Interviewer: How does a small protein grip a surface where greasy side chains lie among charged and polar ones? That is the problem posed by our target, an IPExxxVDY family protein from Bacteroidota.

The target sequence is: MAKKTLFRLEFETEYRVVGVFCPEKDYRLCWLLNSKMGYNFRRLPDFEQVSVEDKPSSFYSVFGFEIESLQRTFFLMNNRSSNGSRLFASPPGLDYLMLVKADESRFNFSDLVKKIRTLPQVTASYLLDDVLGKNKGTFLYDFELYVSQKGKIQKN

The starting minibinder, 85 residues long, is: NKEEDKERVKEKLAKVIRRLGSEYGSEETTQQILAVASKYTSLVYAFPGMSKKVAKKRAILFTKKLLSLVLGLEDLDEDFEEVEQ

Folding the sequences together gives this model.
Amino acid sequence: MAKKTLFRLEFETEYRVVGVFCPEKDYRLCWLLNSKMGYNFRRLPDFEQVSVEDKPSSFYSVFGFEIESLQRTFFLMNNRSSNGSRLFASPPGLDYLMLVKADESRFNFSDLVKKIRTLPQVTASYLLDDVLGKNKGTFLYDFELYVSQKGKIQKN
Amino acid sequence: NKEEDKERVKEKLAKVIRRLGSEYGSEETTQQILAVASKYTSLVYAFPGMSKKVAKKRAILFTKKLLSLVLGLEDLDEDFEEVEQ
């Protein structure tokens, strides 16, 4: 219902955040997830973190797909911008974020993390929700606007 | 101080939101925008190491994007000049 779209911005906890430590380039990790795990990540417009001081904006690559029948939405986001900035400075060495919206009574995030860890190119992966702390709050609000305006997942 | 600046920015943002919401939206939509903008402003002012100047600019930018998304508005810079003062 169109009337409820704005209310989703008040429920920032709909996304769980999975950290992925992987030295591969964004397109290569995307390909690995698609070919080895059966996902359908496609490139979306970059996420812009606008600088409001004397620093340039940072742009982070984003890929996304959804499984509409299961109401599951996945995003893969580079934690490192083209200009070298990091979206999240902690944990150290974080390469990628996987943001997942799914019904937690029907989706096992531990199994997701275990499957990601089976990729030889992935050096570590775990849930980041508690590790990110307060930084998660402001990011999720900015991300919800991004999804609504620029990061809409294209349907076939 | 930072707490006083936060409340002043919230009040100024609310005035802009109510004006545009009354003209282009509904009362229900306006209240939703107010709630989200207020919550975002609180989050950004609470961010560790965030200066008042940067927090204010981020709150303004977010609110502009929110109004554009929900009300379909464009070119809101003039509407926010009062807040930036």

Designer: It has to cover the greasy parts while giving partners to any polar groups it shields from water. None of these binders has been made or assayed, so all structures and outcomes are predictions. At the start, the binder's second and third helices lie against a target helix bearing Tyr141, Asp142 and Leu145. The loop between them reaches target Asn135, and the third helix also meets Val50 and Val52 in a target loop. This design is our first baseline.

Interviewer: If lysine 39 to histidine and lysine 65 to histidine were the only differences from the baseline, would binding remain the same?

Designer: No, it is predicted to fall sharply. In the baseline, binder Lys39 lies against target Tyr141, while binder Lys65 rests on target Leu145 and makes a backbone hydrogen bond with Gln149. The variant cannot be placed reliably on the target. Histidine may lack the flexible reach of lysine, but neither edit can be blamed alone.

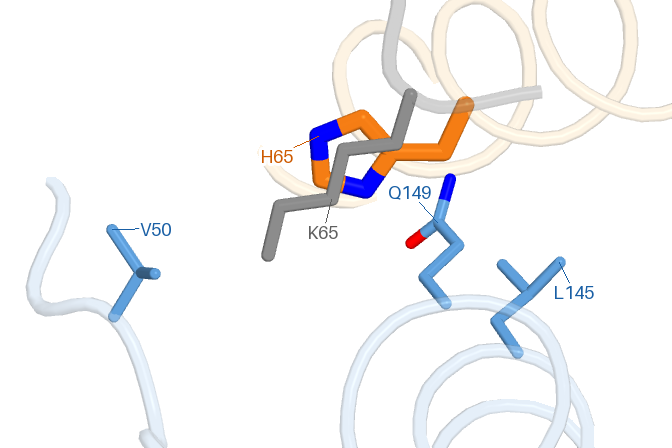
Lysine 65 to histidine, with the old side chain in gray, the new one in orange, and target Val50, Leu145 and Gln149 in blue. The close-ups each come from a single predicted structure, whose polar contacts are dashed; the text follows the consensus of the predictions, so the two can differ.

Interviewer: Would the arginine 58 to leucine variant be preferred over the baseline?

Designer: No, the baseline is predicted to bind far better. Arg58, on the binder's third helix, forms a salt bridge with target Asp142, and with leucine there no dependable binding arrangement emerges. Leucine cannot pair with a carboxylate, which suggests that this charge pair anchors the interface.

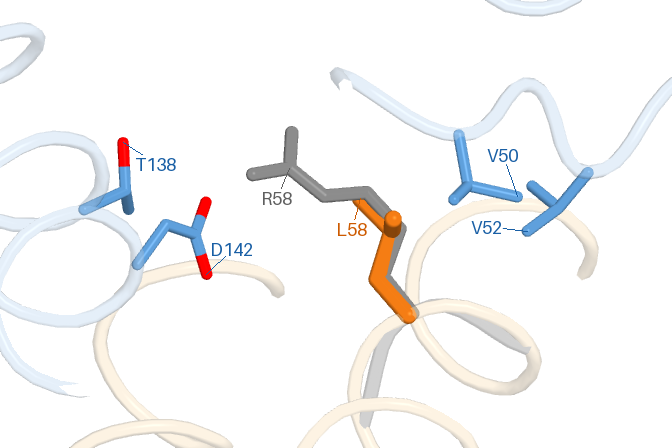
Arginine 58 to leucine, with the variant laid onto the earlier design's pose near target Val52, Thr138 and Asp142.

Interviewer: Is the phenylalanine 47 to histidine variant a stronger binder than the baseline?

Designer: Yes, stronger in the prediction. Phe47, in the binder's connecting loop, simply leans on target Asn135. Histidine keeps that contact and adds a hydrogen bond to the same residue, so a ring with polar nitrogens probably suits this neighbor better. This variant becomes the baseline.

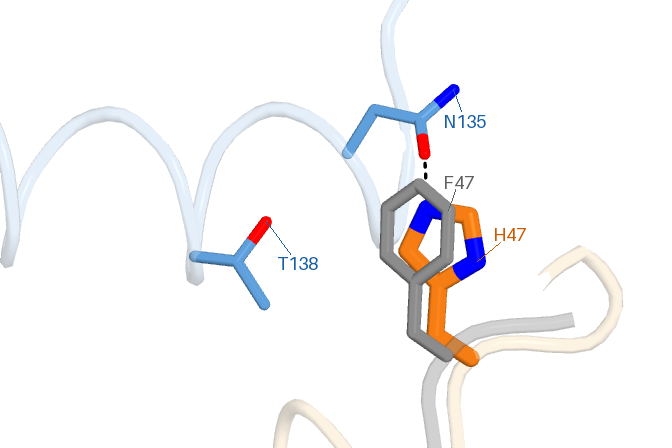
Phenylalanine 47 to histidine beside target Asn135 and Thr138.

Interviewer: Does valine 36 to aspartate, together with histidine 47 to glutamate, undermine what the baseline does well?

Designer: Yes, the pair undermines predicted binding. Val36, on the binder's second helix, touches target Phe11 and Tyr141, whereas aspartate keeps only Phe11. Binder Glu47 leaves target Asn135 and hydrogen-bonds to Thr138, which also gains contacts from binder Tyr40 and Arg58. The cost could come from putting a charge against aromatic rings, from leaving Asn135, or both.

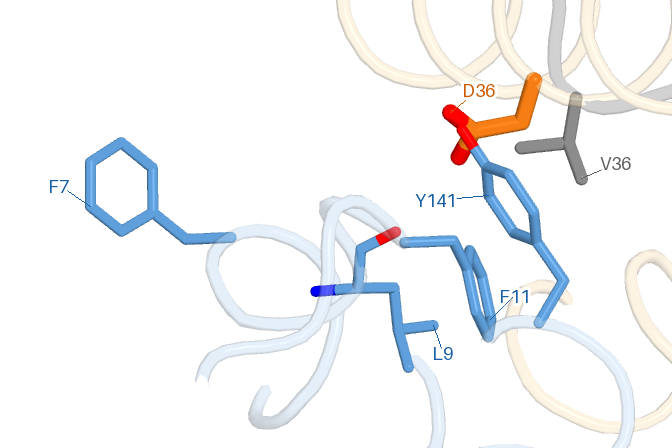
Valine 36 to aspartate among target Phe7, Leu9, Phe11 and Tyr141.

Interviewer: Say what phenylalanine 62 to leucine does to the interaction.

Designer: It loosens the modelled interaction. From the binder's third helix, either side chain reaches target Tyr141 and Leu145. Elsewhere, though, binder Tyr40 loses its hydrogen bond and contact with target Asp142 and touches Thr138, while binder His47 picks up target Lys134. The larger, flat ring may hold the helices in a better fit, and Phe62 stays.

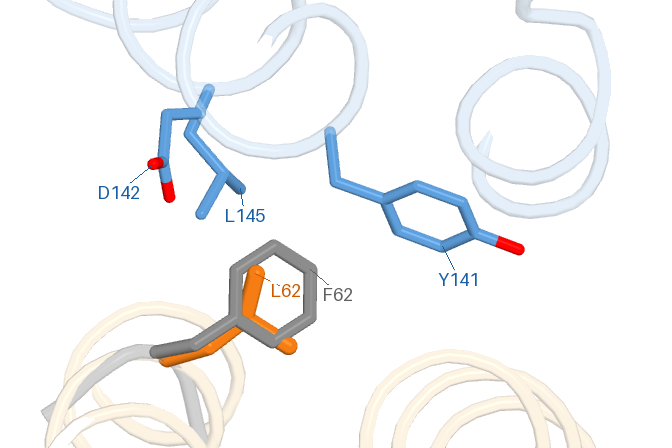
Phenylalanine 62 to leucine with target Tyr141, Asp142 and Leu145.

Interviewer: If leucine 43 to valine and valine 70 to arginine were the only differences, would binding remain the same?

Designer: No, it is expected to decrease. Leu43, on the binder's second helix, covers target Gly137 and Tyr141, but the shorter valine meets Thr138 instead. Binder position 70 has no lasting contact before or after. Binder His47 gains target Lys134, but contacts from binder Lys39, Tyr40 and Val54 to target Tyr141, Asp142 and Val52, respectively, disappear. Lost reach at 43 is a plausible cause, though the arginine may contribute.

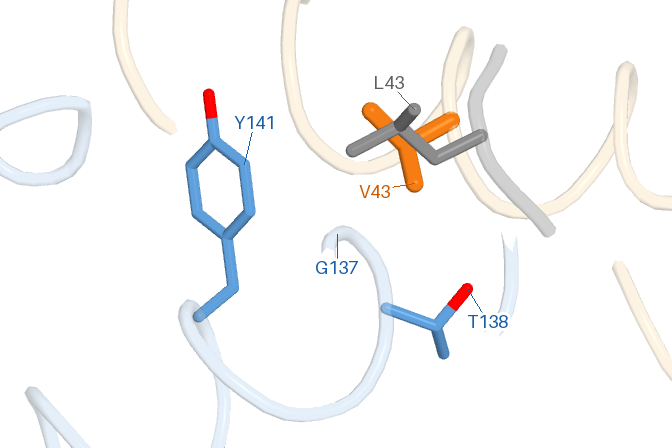
Leucine 43 to valine near target Gly137, Thr138 and Tyr141.

Interviewer: Would a variant with leucine 43 to asparagine and leucine 69 to serine be preferred for engaging the target?

Designer: No, the baseline has much better computed binding. Binder Asn43 only grazes target Gly137, Thr138 and Tyr141. On the binder's third helix, Leu69 rests against target Ser148 and Gln149; serine keeps the Gln149 contact and hydrogen-bonds to Ser148. That bond apparently cannot repay the hydrophobic surface the edits remove together.

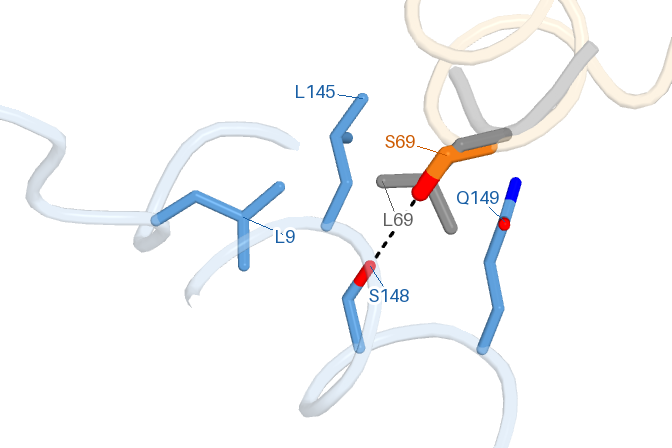
Leucine 69 to serine near target Leu145, Ser148 and Gln149.

Interviewer: Is the variant with valine 36 to isoleucine and proline 48 to aspartate a stronger binder?

Designer: Yes, it is predicted to be stronger. Binder Ile36 keeps target Phe11 and Tyr141 and offers them more hydrocarbon. In the binder's loop, Pro48 has no consistent partner, whereas Asp48 sits against target Asn135 with both backbone and side-chain hydrogen bonding. Target Thr138 also gains contacts from binder Tyr40 and Val44, and a backbone hydrogen bond with binder Leu43. Better filling and a better-placed loop could each matter. Both edits join His47 in the new baseline.

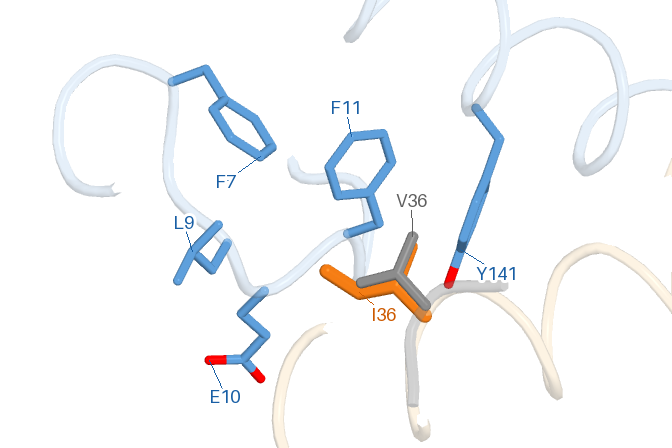
Valine 36 to isoleucine among target Phe7, Leu9, Phe11 and Tyr141.

Interviewer: Does lysine 39 to aspartate, with alanine 46 to leucine, undermine this baseline?

Designer: Yes, it severely undermines predicted binding. Both sit on the binder's second helix. Asp39 still touches target Tyr141 and even hydrogen-bonds to it, while position 46 only brushes target Lys134 either way. However, binder Leu43 and Asp48 lose their backbone hydrogen bonds with target Thr138 and Asn135, and binder Val44 leaves Thr138. A gain at an edited position can evidently come with losses around it.

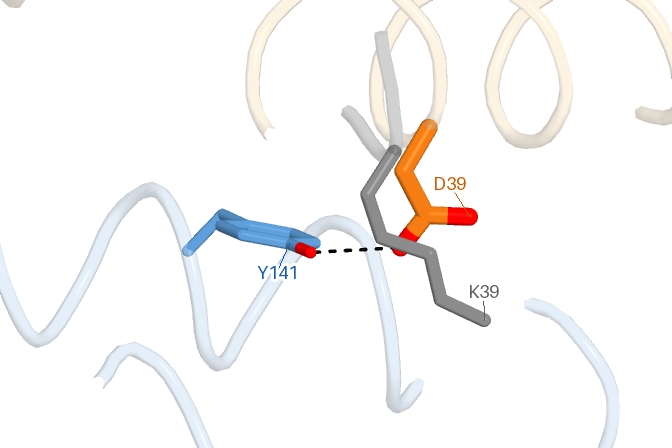
Lysine 39 to aspartate beside target Tyr141.

Interviewer: What do serine 26 to threonine and isoleucine 36 to methionine do to the interaction?

Designer: They loosen it in the prediction. Ser26, in a binder loop, skims target Lys4, and threonine finds no regular partner. Binder Met36 trades target Phe11 and Tyr141 for Leu6, Leu9 and Glu10. Binder Gln32 gains target Leu6, but binder Leu43 loses its backbone bond with target Thr138. The longer, flexible methionine may fit between the aromatic rings less well than a branched side chain, although its effect is not isolated.

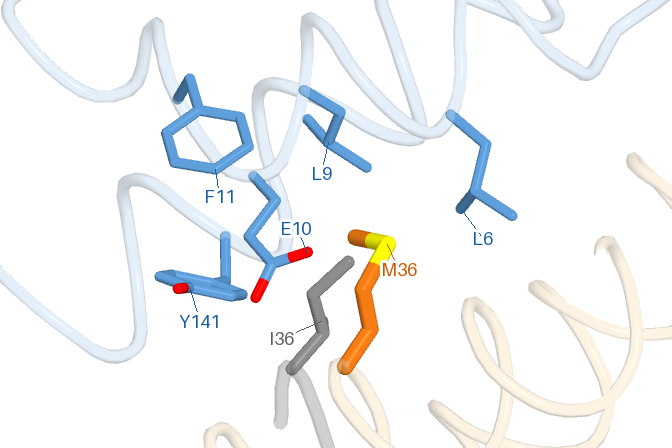
Isoleucine 36 to methionine with target Leu6, Leu9, Glu10, Phe11 and Tyr141.

Interviewer: If aspartate 48 to threonine were the only difference, would binding remain the same?

Designer: Yes, it is expected to stay about the same. Threonine retains the backbone hydrogen bond with target Asn135 but gives up aspartate's other contacts there, and binder Val44 leaves target Thr138. Those extra contacts therefore seem dispensable. The baseline keeps Asp48.

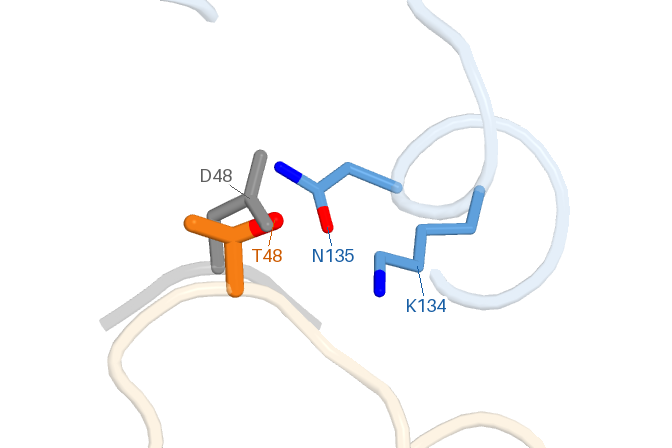
Aspartate 48 to threonine beside target Lys134 and Asn135.

Interviewer: Would the serine 26 to asparagine variant be preferred over the baseline?

Designer: No, neither is predicted to bind appreciably better. Binder Ser26 makes only glancing contact with target Lys4, and asparagine settles on nothing. This loop position seems too peripheral for the swap to matter, and serine stays.

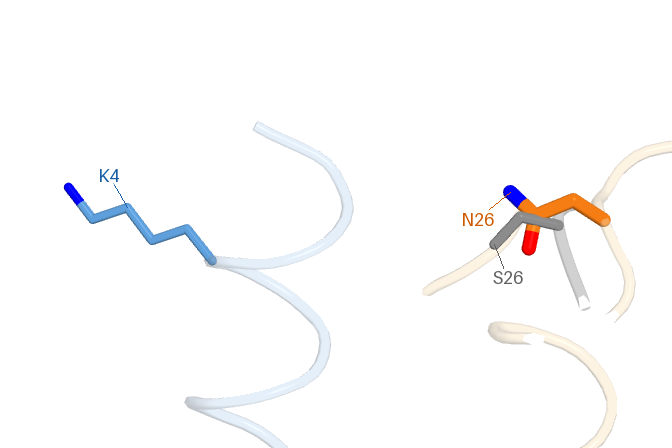
Serine 26 to asparagine near target Lys4.

Interviewer: Is the variant with tyrosine 40 to arginine and leucine 69 to tyrosine a stronger binder?

Designer: No, it is computed to be far weaker. Binder Tyr40 lies across target Thr138, Tyr141 and Asp142, hydrogen-bonding to the last. Arginine keeps Thr138 and Tyr141 and forms a salt bridge with Asp142. Binder Leu69, which now touches target Phe7 and Ser148, gives way to a tyrosine against Leu145, Ser148 and Gln149. These local contacts hardly explain so large a drop. But binder Leu43 and Asp48 lose their backbone bonds to the target, and Asp48 no longer nestles against target Asn135, so the new side chains may unseat the loop.

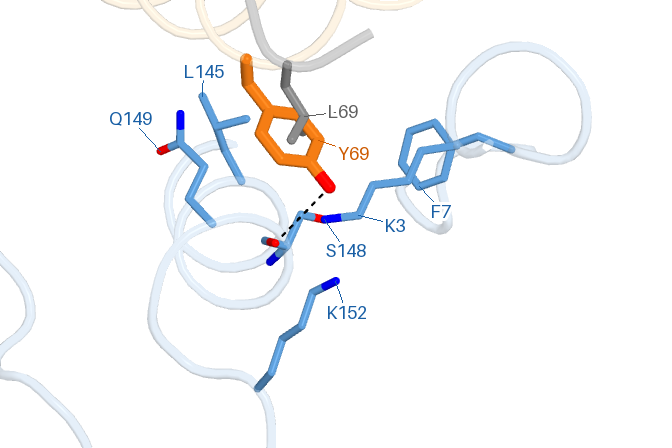
Leucine 69 to tyrosine among target Phe7, Leu145, Ser148 and Gln149.

Interviewer: Does aspartate 48 to glutamate undermine what the baseline does well?

Designer: No, its predicted binding keeps pace. Like threonine, glutamate retains only the backbone hydrogen bond with target Asn135. That supports the inference that backbone placement matters more here than the side chain. Asp48 remains.

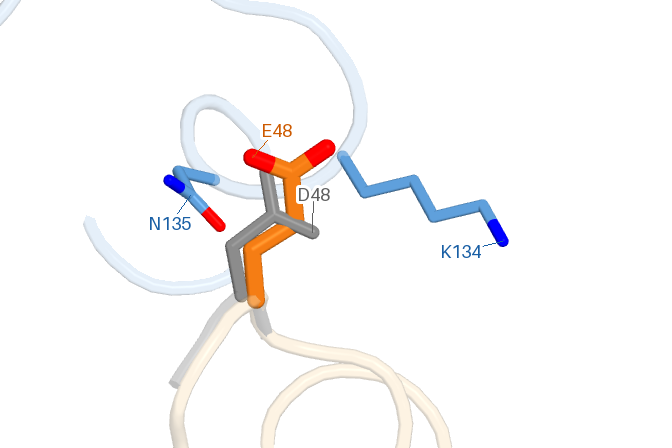
Aspartate 48 to glutamate beside target Lys134 and Asn135.

Interviewer: Say what histidine 47 to asparagine and valine 54 to alanine do to the interaction.

Designer: They loosen the modelled interaction. In this baseline, binder His47 leans on target Asn135 and hydrogen-bonds to Thr138, whereas asparagine scarcely reaches Asn135. On the binder's third helix, Ala54 still meets target Val52, as valine does. Binder Leu43 and Asp48 again lose their backbone bonds, and Asp48 its close fit against target Asn135. The histidine ring may brace the loop, though the smaller alanine could share the blame.

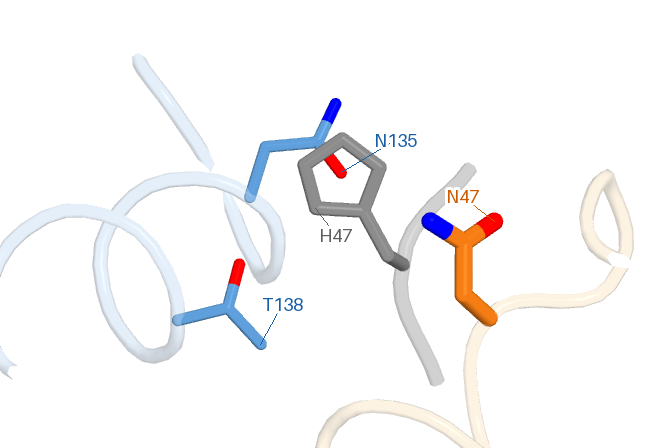
Histidine 47 to asparagine near target Asn135 and Thr138.

Interviewer: Which design comes out best overall?

Designer: The one carrying valine 36 to isoleucine, phenylalanine 47 to histidine and proline 48 to aspartate. It is predicted to bind far better than the start, and its interface is modelled with confidence.

Its sequence is: NKEEDKERVKEKLAKVIRRLGSEYGSEETTQQILAIASKYTSLVYAHDGMSKKVAKKRAILFTKKLLSLVLGLEDLDEDFEEVEQ

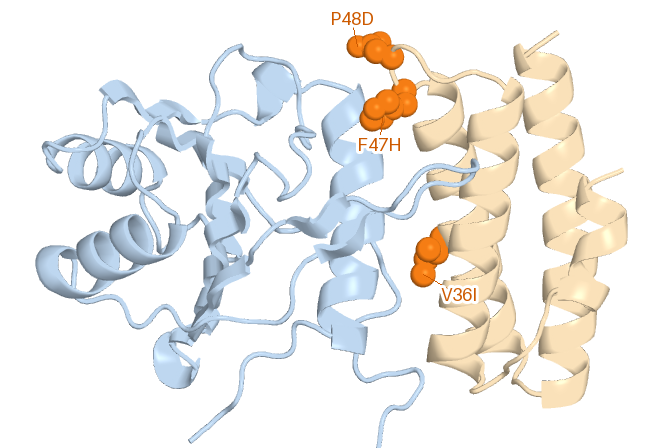
The whole final complex, with the target in pale blue, the binder in pale orange and the side chains that differ from the start as orange spheres.

Interviewer: So what does this target want from a binder?

Designer: The predictions favor hydrophobic cover around target Tyr141: a branched side chain at binder position 36, leucine at 43 and phenylalanine at 62. They favor binder Arg58 and Tyr40 as partners for target Asp142. Near target Asn135 and Thr138, they favor histidine at binder position 47 and a backbone hydrogen bond at 48, where aspartate, threonine and glutamate serve about equally. The binder's long Lys39 and Lys65 and hydrophobic Leu69 also look worth keeping, though the evidence for them, as for positions 36, 40 and 43, comes only from paired edits.

The predictions disfavor removing the Arg58 salt bridge, shrinking Phe62, and combinations that put short polar or charged side chains on the hydrophobic contacts. They also caution against trusting a new hydrogen bond or salt bridge when it comes at the expense of the loop's hold on target Asn135 and Thr138.